The target is a ubiquitin-like domain-containing protein from Sclerotiniaceae.

Target sequence: MRSSSRGPETPTPASRESKPEPGTGNDIGANSDKPKTIPIKVVDQQGTEITFKIKRNKPLQKIIDAYCSHKEIRDQKMVRFTFDGDRVQTNDTADSLEMDEEGRIDVFFEQQGGGLDN

Starting binder sequence: NNPGPPQLLVIPLTLEEFAAVGGDVDAFVERNLERVDRMATRPNYEVIVPIAPGIPEAAVDEFLRRVERRKQ

Folding the sequences together gives this model.
């Protein structure tokens, strides 16, 4: 009685188009098109913390812009944002920096006038 | 279908505002939605929220959810 043990089904699910969800064209899911939102804590040298929620695939520059607006920092060259000691670059995202369930960004002020400009 | 870059709206969620409505999540959300309406100059915008420690996550999530509904 081999019929009852026919585990290997011949039909591959790939040819099954039984009910595409309405409004969704592609579920190929190789890349999740549902970017998760991650909380990112921005901490200054005084220990003041502000949390932002941002999608993992959005540029962290948006957090930098929002932080500067919130703190009334007009010249972003006056501040440096770092993740794990490395300066956050314009195209960095939570995904590109491989942040886990949450992120932390440190803020440093360039008040030391002896840096690049007098 | 390329409307250009979205307007960035920075909407701080503060404990002072939350206390001002007595911790009423619905009132807190409505006041901040009114702020979005006043600040938005076109329909293509993104909202980003500086969140003070102590704001209930449910209040943040409800605000963001209503923002998304409003864009429709």
């Amino acid at each position: 009685m081999r019929s009852s043990s026919r585990g290997p089904e011949t039909p591959t699910p790939a040819s099954r188009e039984s009910k595409p969800e309405p409004g969704t064209g592609n579920d190929i899911g190789a890349n999740s098109d549902k970017p998760k939102t991650i909380p990112i804590k921005v901490v200054d040298q005084q220990g003041t913390e502000i949390t932002f929620k941002i999608k993992r695939n959005k540029p962290l520059q948006k957090i930098i812009d929002a932080y500067c607006s919130h703190k009334e920092i007009r010249d972003q060259k006056m501040v440096r944002f770092t993740f794990d000691g490395d300066r956050v670059q314009t195209n960095d995202t939570a995904d590109s920096l491989e942040m886990d369930e949450e992120g932390r960004i440190d803020v440093f002020f360039e008040q030391q006038g002896g840096g690049l400009d007098n | 279908n390329n409307p250009g870059p979205p307007q960035l709206l920075v909407i701080p969620l503060t404990l002072e505002e939350f206390a001002a409505v007595g911790g009423d999540v619905d009132a807190f959300v409505e006041r901040n939605l009114e702020r979005v309406d006043r600040m938005a100059t076109r329909p293509n915008y993104e909202v980003i929220v500086p969140i003070a420690p102590g704001i209930p996550e449910a209040a943040v999530d409800e605000f963001l959810r209503r923002v998304e509904r409003r864009k429709q």

All structures and binding effects described here were computed, not measured.

## Mutant 1: I51H

In the starting binder, the first parent, loop residue I51 lay against target T51 and K53 and shared a backbone hydrogen bond with T51. The predicted effect of I51H was strongly negative, and no reliable complex emerged. The polar ring may fit this site less well than isoleucine.

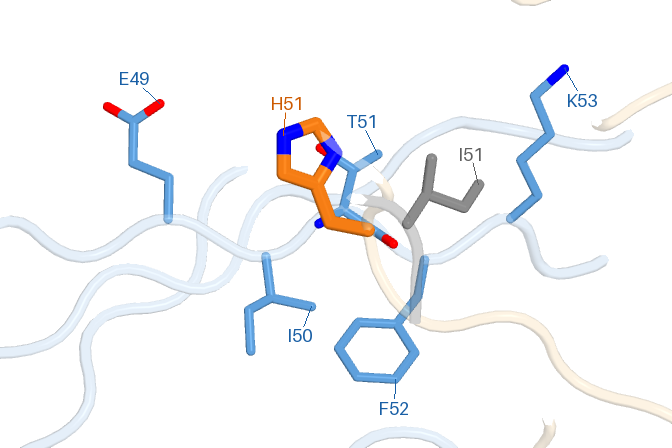
I51H overlaid on the parent's pose near target T51 and K53, with the old side chain gray, the new one orange and target residues blue. Throughout, dashed lines are the polar contacts of just the one model drawn; only those that persist from model to model count as bonds in the text.

## Mutant 2: I48W, I51L, L64Q

Binder strand residue I48 contacted target F52, I63 and A66, while I51 met target T51 and K53, and L64 grazed that lysine. Predicted affinity fell with the three replacements. L51 kept the old contacts and Q64 had no steady ones. W48 gained target I54, K58 and K62 but left F52, a loss that may have contributed.

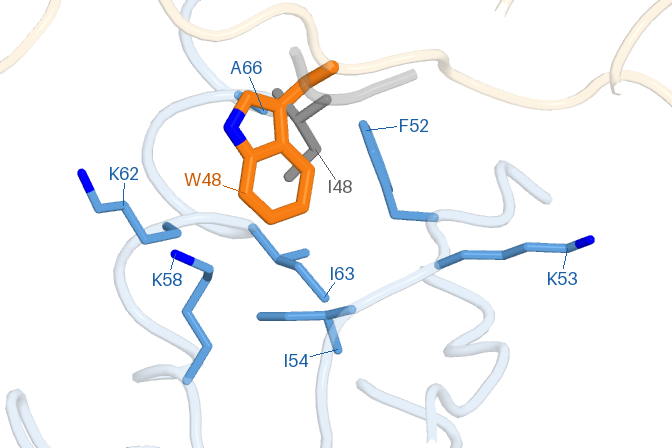
I48W among target F52, I54, K58, K62, I63 and A66.

## Mutant 3: V10Y, V49W, E57K

Binder V10 rested on target A66, V49 skimmed target T51 and F52, and E57 formed a salt bridge with target K53. This mutant was predicted to weaken binding greatly and could not be placed reliably. Crowding by the aromatic rings and repulsion between the lysines were both plausible causes.

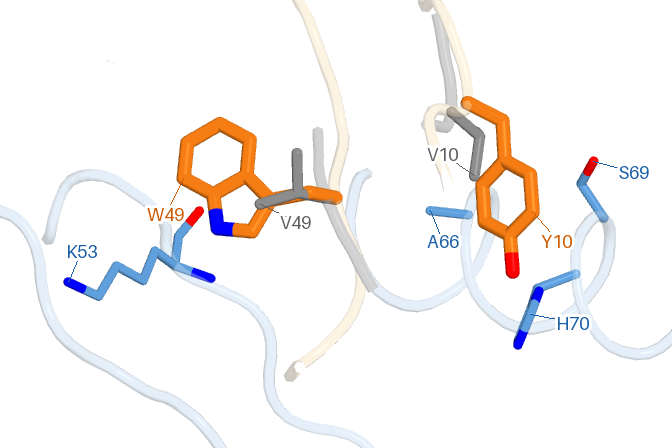
V10Y and V49W overlaid on the parent's pose near target K53, A66 and H70.

## Mutant 4: P6E

Binder loop residue P6 had no lasting target contact. Predicted affinity was essentially unchanged by P6E, and the parent was retained. The glutamate only brushed target K62, probably too lightly to help, and binder I51 lost contact with target K53.

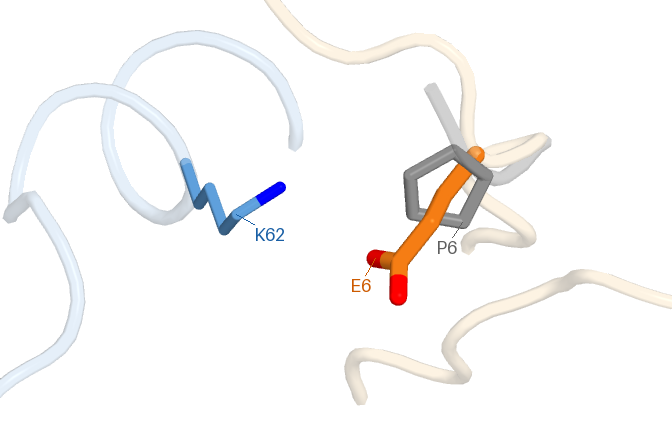
P6E beside target K62.

## Mutant 5: I51A

I51A shortened the binder side chain lying against target T51 and K53. Predicted affinity fell sharply, leaving the binding mode uncertain. Alanine, like histidine, can still form backbone hydrogen bonds, so the position appeared to need a sizeable aliphatic side chain too.

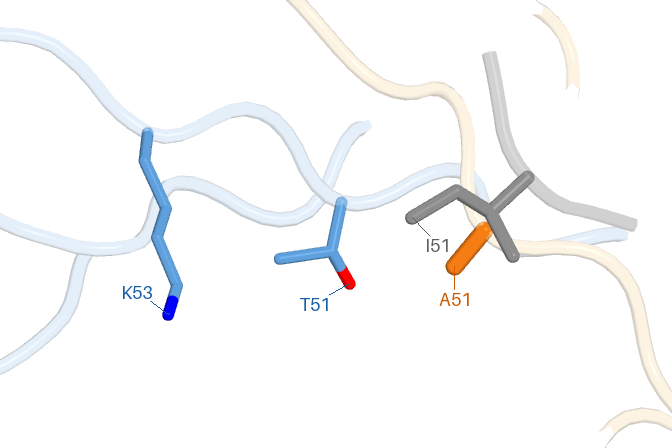
I51A beside target T51 and K53.

## Mutant 6: G4D, M39K, P50V

Binder loop residue P50 sat against target F52 and H70, whereas G4 and M39 made no steady contact. The predicted effect of replacing all three was negative. V50 kept both partners, binder V49 gained a backbone hydrogen bond to target K53, and binder E68 paired with target K55. However, binder P12 left target H70, suggesting a shift that the new contacts did not repay.

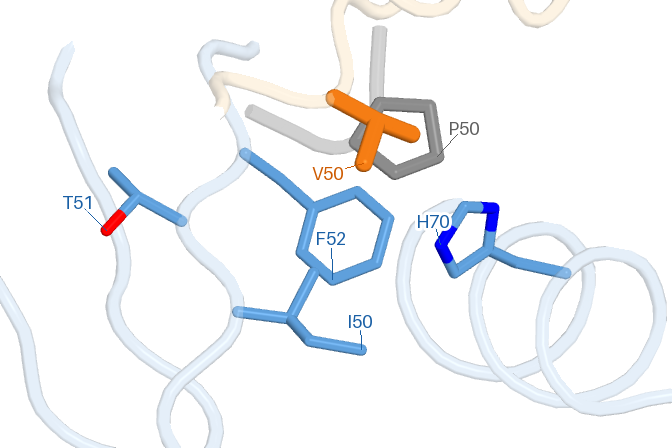
P50V beside target F52 and H70.

## Mutant 7: V49P

Binder loop residue V49 made only glancing contact with target T51 and F52. V49P was predicted to strengthen binding, and this mutant became the parent. P49 touched the target just as lightly, but binder V10 now reached target H70. Proline restricts the backbone and may have held the loop in a shape suited to binding.

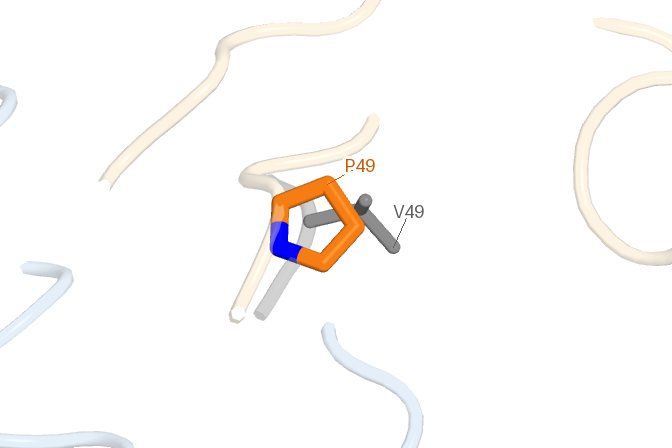
V49P, with no target residue close enough to show.

## Mutant 8: L8Y, E46D, P50V

Binder L8 contacted target D65, E46 formed salt bridges with target K58 and K62, and P50 met target F52 and H70. Together the replacements lowered predicted affinity steeply. Y8 moved to target K62, the shorter D46 bridged only to K58, and binder V10, P12 and V50 all lost target H70. Both mutants containing P50V thus lost contact around H70, which may explain their decline, although neither isolated that replacement.

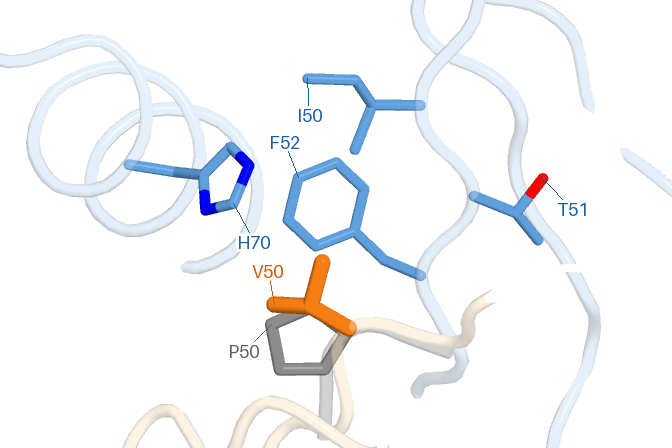
P50V near target F52 and H70, with the parent overlaid on the new pose.

## Mutant 9: N1S, V21A, A40R

Binder N1 and A40 lay in loops and V21 in the first helix, all without steady target contact. Predicted affinity rose, and the three replacements joined V49P in the new parent. None of the new residues engaged the target steadily, so the contacts did not explain the gain.

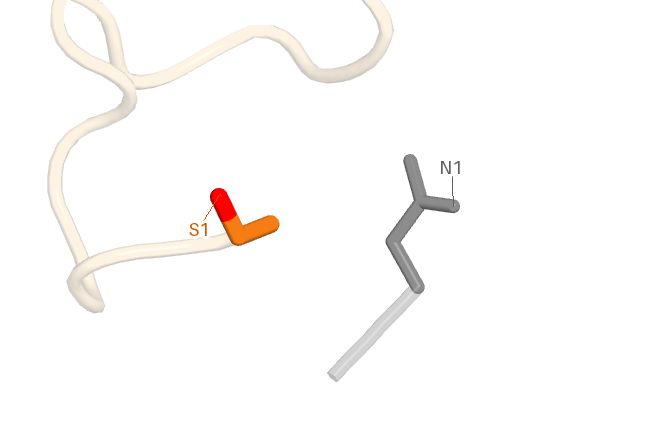
N1S, with the parent overlaid on the new pose and no target residue nearby.

## Mutant 10: P50L, E57D, E68K

Binder P50 lay on target F52 and H70; in the binder's third helix, E57 paired with target K53 and E68 grazed target K55. The predicted effect was strongly negative, with no dependable binding mode. A looser loop, the shorter reach of aspartate or a positive charge near K55 could each have contributed.

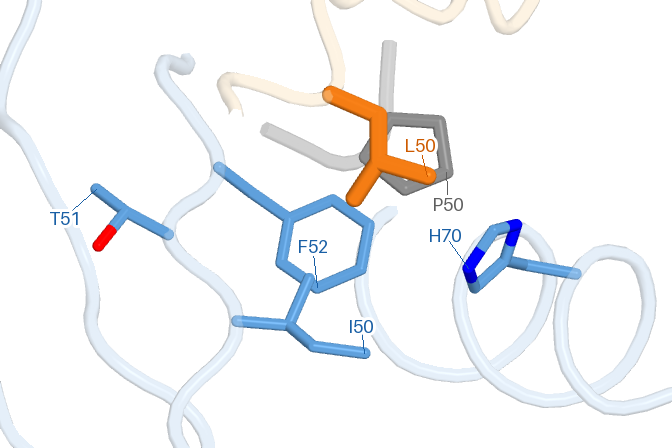
P50L beside target F52 and H70.

## Mutant 11: P50F

P50F alone replaced the binder proline facing target F52 and H70. It was predicted to weaken binding severely, and the complex was left unresolved. Despite its aromatic neighbours, this position seemed to favor proline's compact, constrained ring, consistent with the mutants carrying valine or leucine.

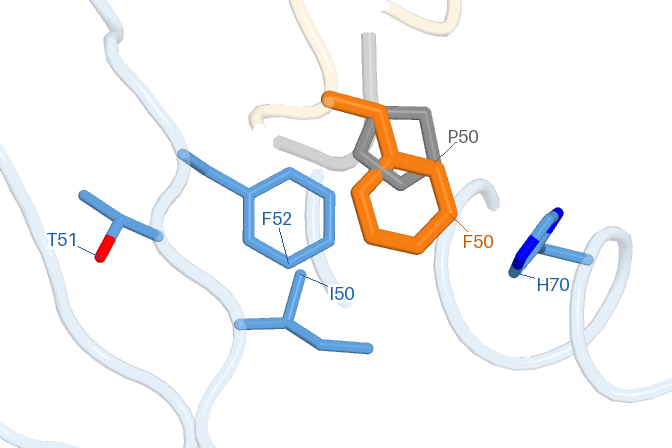
P50F beside target F52 and H70.

## Mutant 12: L8V, I48A, E57Q

In this parent, binder L8 touched target D65 and A66, I48 touched target F52, K62 and A66, and E57 bridged to target K53. Predicted affinity dropped far below the parent's, and no trustworthy pose remained. The replacements removed nonpolar bulk from both strands along with a negative charge, probably eroding several contacts at once.

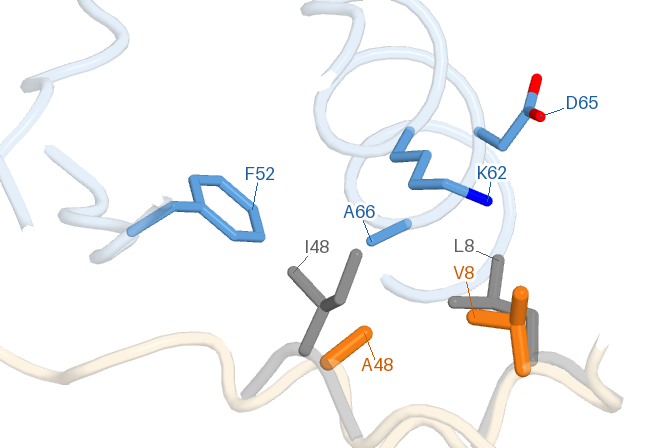
I48A and L8V overlaid on the parent's pose near target F52, K62, D65 and A66.

## Mutant 13: E46P, P49K, E68R

Binder E46 paired with target K58 and K62, P49 skimmed target T51 and F52, and E68 brushed target K55. The combination had a large negative predicted effect and gave no reliable structure of the complex. Proline may have disturbed the strand, while the more positive charge probably suited the target's lysines poorly.

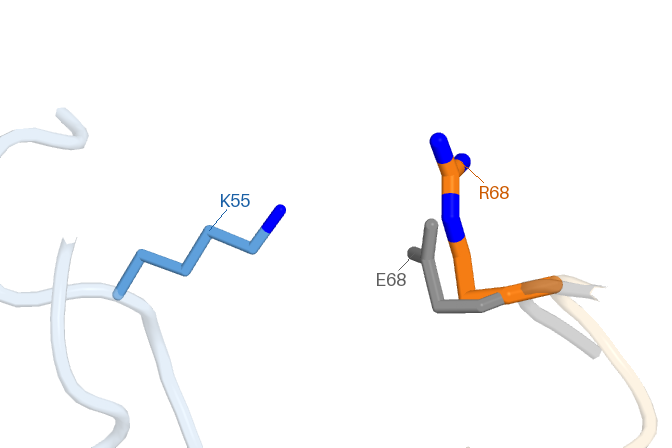
E68R overlaid on the parent's pose near target K55.

## Mutant 14: E46W

E46W replaced the binder glutamate that bridged to target K58 and K62. Predicted affinity fell. Tryptophan still lay against K62, but the salt bridges were gone, suggesting that nonpolar contact could not substitute for charge pairing here.

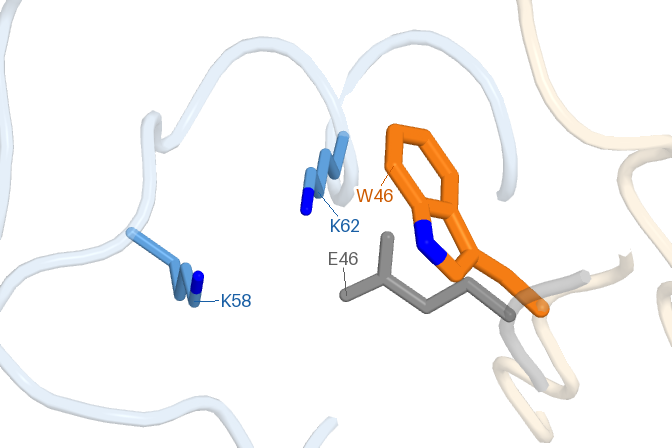
E46W beside target K58 and K62.

## Mutant 15: P12F, E46M, I51T

Binder P12 rested on target H70, E46 paired with target K58 and K62, and I51 held target T51 through backbone and side chain. The mutant was predicted to bind much more weakly, and its placement was uncertain. Losing the acid and the isoleucine probably mattered, given the earlier single replacements, but the share of P12F was unknown.

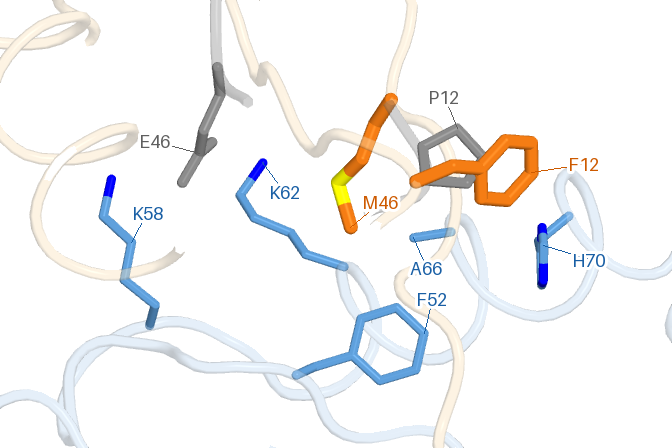
E46M and P12F overlaid on the parent's pose near target K58, K62 and H70.

## Mutant 16: P12F, I51L, L64R

Binder P12, I51 and L64 contacted target H70, T51 and K53, respectively. Predicted affinity fell heavily, and no new contacts could be assigned. Because I51L had preserved its contacts in mutant 2, crowding at H70 or repulsion between arginine and K53 seemed likelier causes.

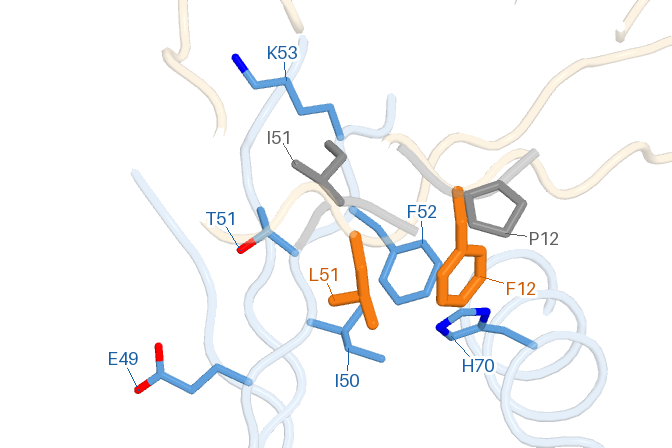
I51L and P12F overlaid on the parent's pose near target T51, K53 and H70.

## Mutant 17: L64Q

L64, in the binder's third helix, lay against target K53. The predicted effect of L64Q alone was negative. Glutamine formed a hydrogen bond to the K53 backbone, which apparently did not make up for leucine's nonpolar contact.

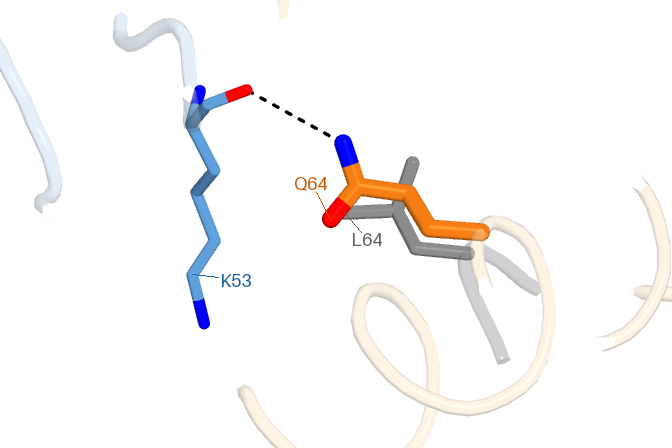
L64Q beside target K53.

## What the predictions favored

The best design was mutant 9, carrying N1S, V21A, A40R and V49P. Its interface was modelled with confidence, and its predicted binding was far stronger than that of the starting binder.

Final binder sequence: SNPGPPQLLVIPLTLEEFAAAGGDVDAFVERNLERVDRMRTRPNYEVIPPIAPGIPEAAVDEFLRRVERRKQ

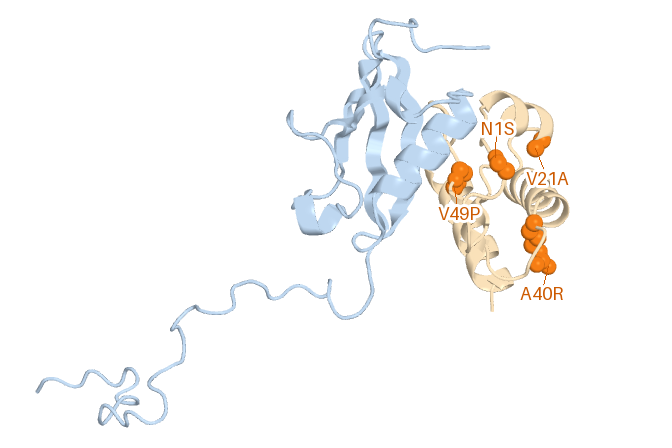
The final complex, with the target pale blue, the binder pale orange and side chains that differ from the start as orange spheres.

The predictions favored aliphatic and proline side chains over target F52, A66 and H70, supplied by binder L8, V10, P12, I48 and P50. Of these, only P50 was tested alone. Next to it, binder I51 covered target T51 and bonded to its backbone, and proline was preferred to valine at binder position 49, probably for loop shape.

The target's lysines were best met by acids: binder E46 for K58 and K62, and binder E57 and D61 for K53, with binder V60 and L64 adding nonpolar contact to that lysine. V60 and D61 were never varied.

The predictions disfavored a small or polar residue at binder position 51, a bulky one at 50, loss of the acid at 46 and a polar residue at 64. Combined replacements also argued, less directly, against added aromatic bulk at the interface and positive charge facing the target's lysines.